# Reading a minibinder's interface with FlbT

The target is the bacterial flagellar biogenesis repressor FlbT: MALKISLKPNERMIIGGAVIRNGGKASEFHVENKVPILREKDILGEQDATTPCRNLYLVIQLMYIDEVNLSTYNNTYWELVKALVDAAPSMTPTLDSISECIVGGNYYQALKLTRDLIDYEEELIRHAG

The starting binder, a minibinder of 63 residues: SRRRRQEFELFALRLHLGFNRRLYRKQSREGGNKELAENAKKQIKELEKEIKELEEEMEEDAQ

A model of the two together, with the target as the first chain:
């Protein structure tokens, strides 16, 4: 089933591992096969990966868009998971859910769950401050 | 403490082992990513070795 994509002028997206930027006018097109897609609002830049949970998001993002290097990203993922479980054991159930998504190759769903974890991390930081 | 640290390390190794066992089962099926499955199998062997070594170290420390 084809996926319809509408891009705003100058909107960036990642599709099939390519980073593209729309031109000066709105565009509409269909993606006719399954490829990894991230819309601009869902892309986390390296400069924004300033917390452990945001770093987790970044590595899962790389798993999603760069399957050639999955083994390397799996190593980084587990280093981050270990650190998170050590520092914030309350995250363990959500981390397990994220890991189940990764096992199944459902990286986009893993990113959605990790956004929830980022929100929770922000709550923890606010209450500690 | 050294004992508390060892217990956490063992727990973390077991979590990692479980992930790779699930990954191996999922990706070994028809249509799975065979490179991921083979990497998971390798990780399982290494993790099992690490767990055994840590369990032996913890038993020696307890004596």
């Amino acid at each position: 089933m084809a996926l319809k994509i509408s891009l705003k002028p100058n909107e960036r997206m990642i599709i099939g591992g390519a980073v593209i930027r729309n031109g000066g006018k709105a565009s509409e097109f269909h993606v006719e096969n399954k490829v990894p897609i991230l819309r601009e609002k869902d892309i986390l830049g390296e400069q924004d990966a300033t917390t452990p949970c945001r770093n987790l998001y970044l590595v899962i993002q790389l798993m999603y868009i760069d399957e050639v290097n999955l083994s390397t990203y799996n190593n980084t993922y587990w280093e981050l998971v270990k650190a998170l479980v050590d520092a914030a054991p309350s995250m363990t159930p959500t981390l397990d859910s994220i890991s189940e998504c990764i096992v199944g190759g459902n990286y986009y769903q893993a990113l959605k769950l990790t956004r929830d974890l980022i929100d929770y991390e922000e709550e923890l930081i606010r209450h500690a401050g | 403490s050294r004992r508390r640290r060892q217990e956490f390390e063992l727990f973390a190794l077991r979590l990692h082992l479980g992930f790779n066992r699930r990954l191996y089962r999922k990706q070994s099926r028809e249509g799975g990513n065979k490179e991921l499955a083979e990497n998971a199998k390798k990780q399982i062997k290494e993790l099992e070795k690490e767990i055994k070594e840590l369990e032996e170290e913890m038993e020696e420390d307890a004596q």

The site is mostly helical. The binder's first helix runs from the target's Lys82, Val85 and Asp86, across Trp78, to Glu100 and Val103, while its second helix reaches target Leu70. All structures and binding outcomes here are computed predictions, not measurements.

Each design is compared with the parent sequence, the best so far, and its substitutions are carried forward only if it improves on that parent.

## 1. K26S and Q27V

Binder Lys26 rests against target Val103 and Gly104, and binder Gln27 hydrogen-bonds to the Val103 backbone. With K26S and Q27V, the binder is predicted to bind far less avidly. No reliable bound arrangement emerges. Serine's short reach or valine's lack of a hydrogen-bonding side chain could be responsible.

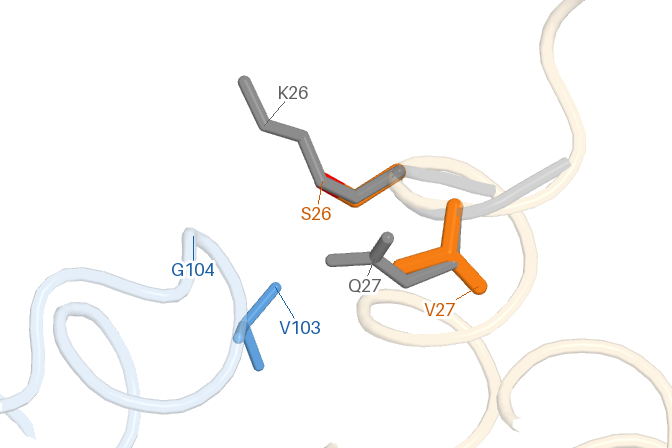
K26S and Q27V overlaid on the parent's pose near target Val103 and Gly104, with old side chains gray, new ones orange and target residues blue. Only one of the repeated predictions is pictured each time, with dashes for its possible hydrogen bonds; some don't hold up in repeat predictions, and the text doesn't count them.

## 2. R5H and L36R

Binder Arg5 forms a salt bridge with target Asp86, while binder Leu36 touches target Leu70. Adding R5H and L36R is expected to make binding much weaker. The binder cannot be placed with confidence. A charge beside nonpolar Leu70 is a plausible cause, though this design alone cannot separate the substitutions.

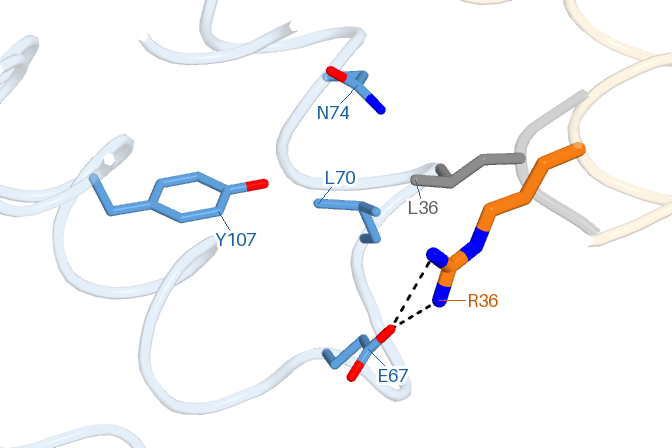
L36R beside target Glu67, Leu70, Asn74 and Tyr107.

## 3. F8R and E48Q

Binder Phe8 lies against target Lys82, Val85 and Asp86; binder Glu48 has no consistent target partner. The predicted effect of F8R and E48Q is improved engagement, and both enter the parent sequence.

Arg8 forms a salt bridge with Asp86 and a hydrogen bond to its backbone, while Gln48 stays out of the interface. Binder Phe11 and Phe19 gain contacts with target Thr92 and Asn74, respectively, and binder Gln27 loses its hydrogen bond. Arginine's match to an acidic partner probably helps, although neither substitution is tested alone.

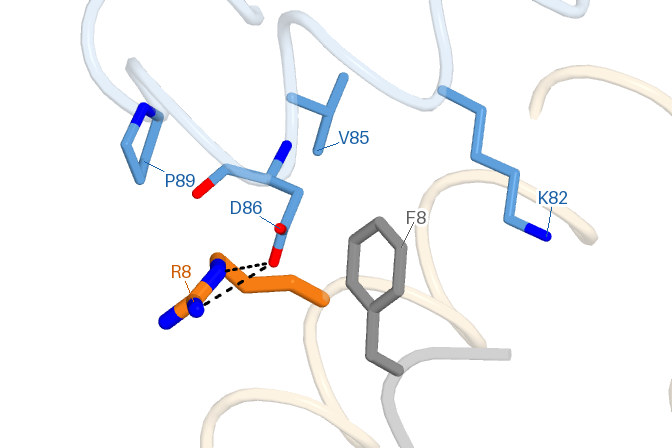
F8R beside target Lys82, Val85, Asp86 and Pro89.

## 4. R8G

Binder Arg8 now holds both the side chain and backbone of target Asp86. With R8G, the binder is expected to bind far less avidly. Its modelled position becomes uncertain. Glycine has no side chain to offer Asp86, and its flexibility may also loosen the helix.

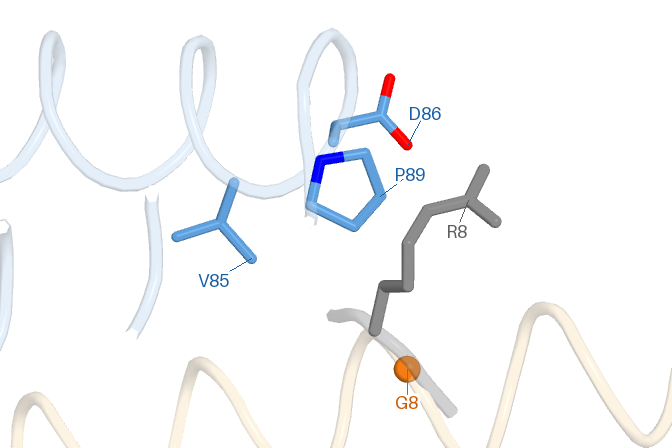
R8G beside target Val85, Asp86 and Pro89.

## 5. R5H

Binder Arg5 also pairs with target Asp86. Adding R5H alone should make predicted binding tighter, so it joins the parent sequence. His5 hydrogen-bonds to Asp86, and binder Arg8 gains contact with target Val85. Perhaps a compact polar neighbor suits Arg8 better than a second arginine competing for the same carboxylate. This also points toward L36R as the problem in design 2, although the parent differed.

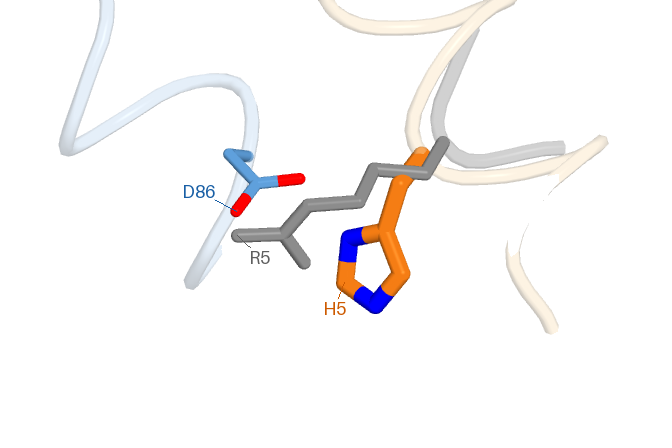
R5H beside target Asp86.

## 6. R8L and A12I

Binder Arg8 touches target Val85, Asp86 and Pro89, and binder Ala12, one turn along, also meets Val85. Under R8L and A12I, computed engagement falls sharply. No dependable pose remains. Leucine cannot make arginine's polar bonds, and isoleucine may crowd a space that fits alanine.

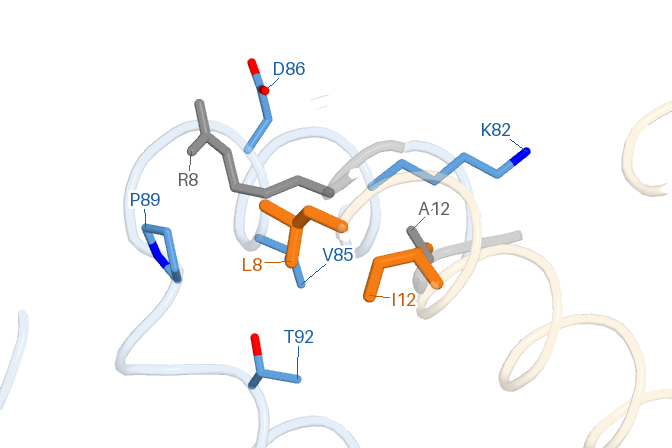
R8L and A12I among target Lys82, Val85, Asp86, Pro89 and Thr92.

## 7. F11W

Binder Phe11 leans on target Thr92. With F11W, the modelled binder binds much less avidly. Yet Trp11 touches both Thr92 and Val85 of the target, and binder Lys26 gains a hydrogen bond to the backbone of target Val103. Binder Ala12 loses Val85, suggesting that the larger ring displaces the helix. New contacts need not mean a better fit.

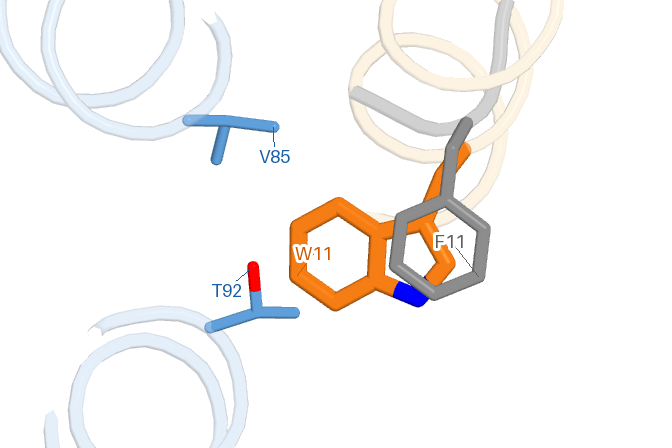
F11W beside target Val85 and Thr92.

## 8. E9D and N39Q

Binder Glu9 forms a salt bridge with target Lys82, and binder Asn39 touches target Ser71. Adding E9D and N39Q is predicted to weaken binding. Gln39 gains hydrogen bonds to target Asn75 and the Ser71 backbone, but Asp9 loses the salt bridge and sits near target Asp86, while binder Arg8 loses target Val85. Trading attraction for repulsion at position 9 probably outweighs the new bonds.

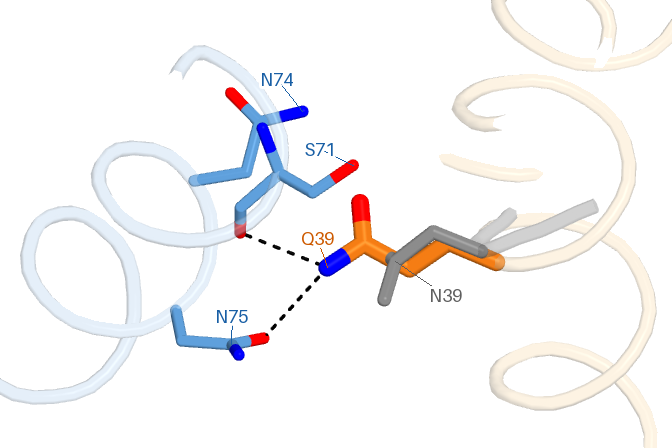
N39Q beside target Ser71, Asn74 and Asn75.

## 9. R8L

Binder Arg8 combines close packing with polar bonds to target Asp86. The computed effect of R8L alone is reduced engagement. Leu8 still touches target Val85, Asp86 and Pro89, so the missing polar bonds likely explain the decline. The larger drop in design 6 suggests that A12I adds its own penalty.

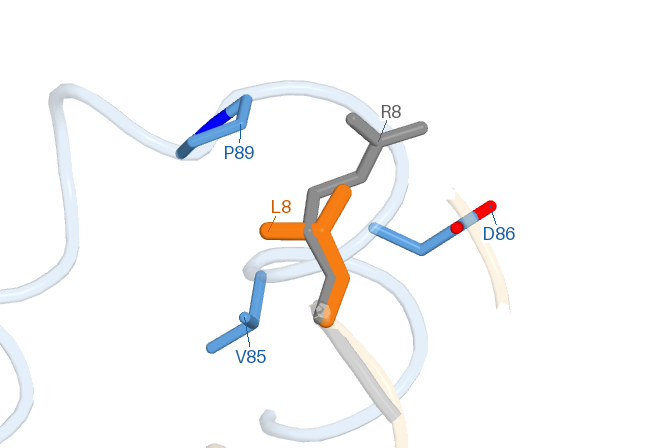
R8L beside target Val85, Asp86 and Pro89.

## 10. R22Q

In the parent sequence, binder Arg22 only grazes target Val103. With R22Q, the binder is predicted to bind less avidly. Gln22 actually settles against Val103, so the contacts do not explain the result. Losing positive charge near target Glu100 is one possibility.

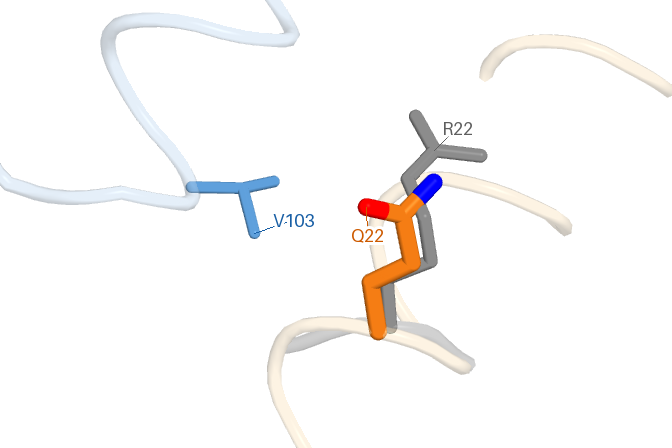
R22Q beside target Val103.

## 11. F19L and L36F

Binder Phe19 nestles among target Asn74, Trp78, Ser99, Ile102 and Val103; binder Leu36 meets target Leu70 and Ser71. Adding F19L and L36F should make modelled binding far weaker. The complex has no trustworthy geometry. Leucine may underfill the ring's space, phenylalanine may crowd position 36, or both.

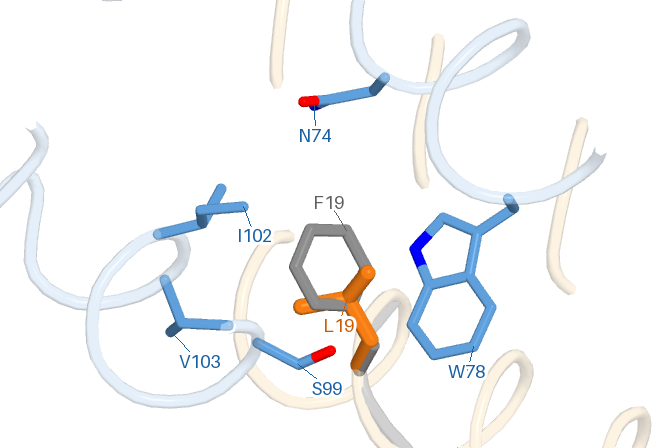
F19L overlaid on the parent's pose among target Asn74, Trp78, Ser99, Ile102 and Val103.

## 12. H5N and R8H

Binder His5 and Arg8 both hydrogen-bond to target Asp86. Together, H5N and R8H reduce predicted engagement. Asn5 merely brushes Asp86, and His8 touches target Asp86 and Pro89 without polar bonds. Binder Arg22 gains a salt bridge to target Glu100, apparently too little to compensate.

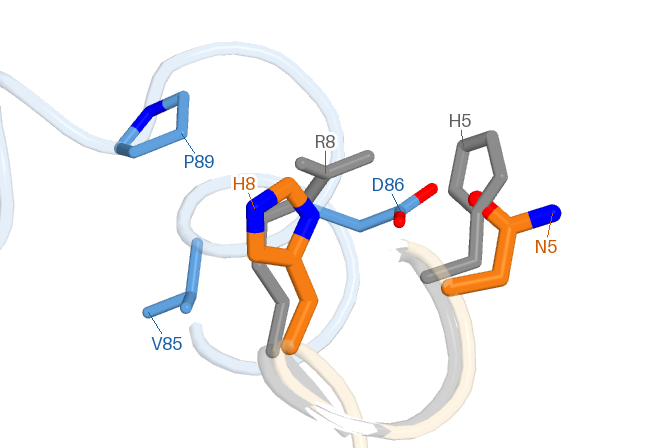
H5N and R8H beside target Val85, Asp86 and Pro89.

## 13. R8I and F19S

Binder Arg8 holds target Asp86, while binder Phe19 fills the patch around target Trp78. With R8I and F19S, the binder is expected to bind far less avidly. Its placement is unresolved, plausibly because a polar anchor and a hydrophobic anchor disappear together.

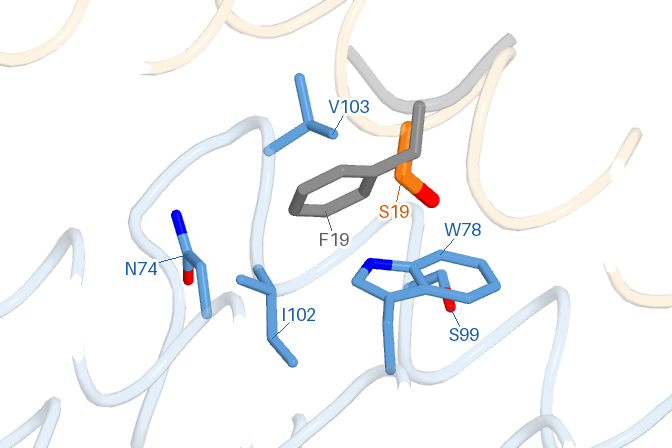
F19S overlaid on the parent's pose among target Asn74, Trp78, Ser99, Ile102 and Val103.

## 14. L15P and Q43K

Binder Leu15 lies against target Trp78, and binder Gln43 skims target Asn75. Adding L15P and Q43K is predicted to make binding much weaker. No convincing complex results. Proline lacks the backbone hydrogen that a helix needs, making it the likelier cause, though Q43K may contribute.

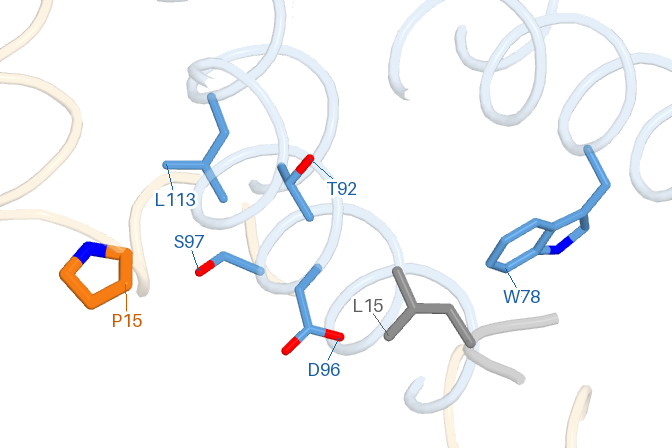
L15P overlaid on the parent's pose near target Trp78, Thr92 and Asp96.

## 15. R8V and N33W

Binder Arg8 bonds to target Asp86, while Asn33, in the binder's loop, lightly contacts target Glu67 and Leu70. The modelled effect of R8V and N33W is greatly reduced engagement. The new contacts cannot be read reliably. Valine is nonpolar and poorly suited to helices, and tryptophan's bulk may add a separate cost.

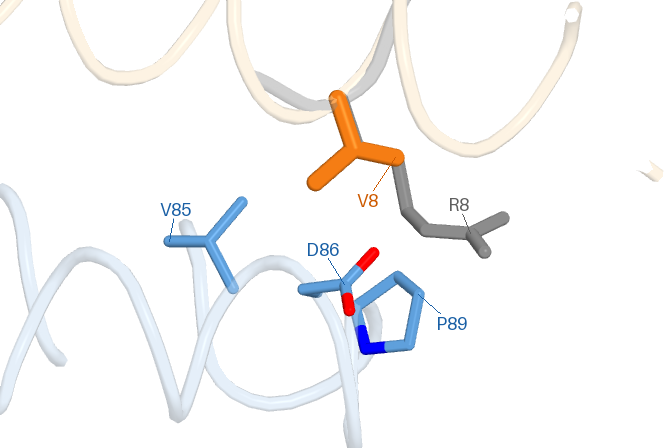
R8V overlaid on the parent's pose beside target Val85, Asp86 and Pro89.

## 16. F11I and R22K

Binder Phe11 touches target Thr92, and binder Arg22 just reaches target Val103. With F11I and R22K, the binder is predicted to bind more avidly, and both substitutions are kept.

Ile11 shifts to target Val85, while Lys22 lies against target Val103 and Glu100, forming a salt bridge with the latter. Binder His5 and Leu15 gain packing against target Asp86 and Asp96, respectively, although binder Arg8 loses its salt bridge. The smaller side chains may let the helix seat better, but neither can be credited alone.

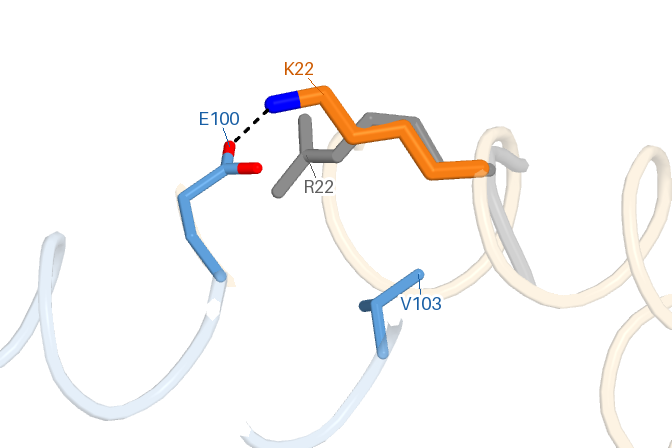
R22K beside target Glu100 and Val103.

## What FlbT wants from a binder

Design 16 is the best overall, with predicted binding far better than the start's and a confidently modelled interface. It carries R5H, F8R, F11I, R22K and E48Q: SRRRHQERELIALRLHLGFNRKLYRKQSREGGNKELAENAKKQIKELQKEIKELEEEMEEDAQ

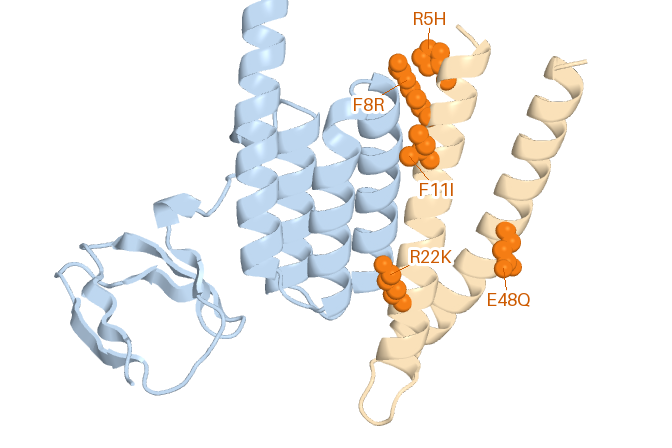
The final complex, with the target pale blue, the binder pale orange and side chains that differ from the start as orange spheres.

The predictions favor a helix with a hydrophobic center and polar partners on either side. In the center, binder Leu15, His16 and Phe19 cover target Trp78, with the Phe19 ring extending to target Ile102 and Val103. On one side, binder His5 and Arg8 hydrogen-bond to target Asp86, and binder Glu9 reaches target Lys82. On the other, a positive residue at binder position 22 complements target Glu100. From the second helix, Leu36 meets target Leu70, and Asn39 hydrogen-bonds to target Ser71.

The predictions also favor modest nonpolar side chains facing target Val85, such as binder Ile11 and Ala12. They disfavor extra bulk there and every replacement tried for Arg8. Paired substitutions suggest, less directly, avoiding a shorter acid at binder position 9, proline at 15, a smaller residue at 19, charge or bulk at 36, and shortening 26 and 27 together.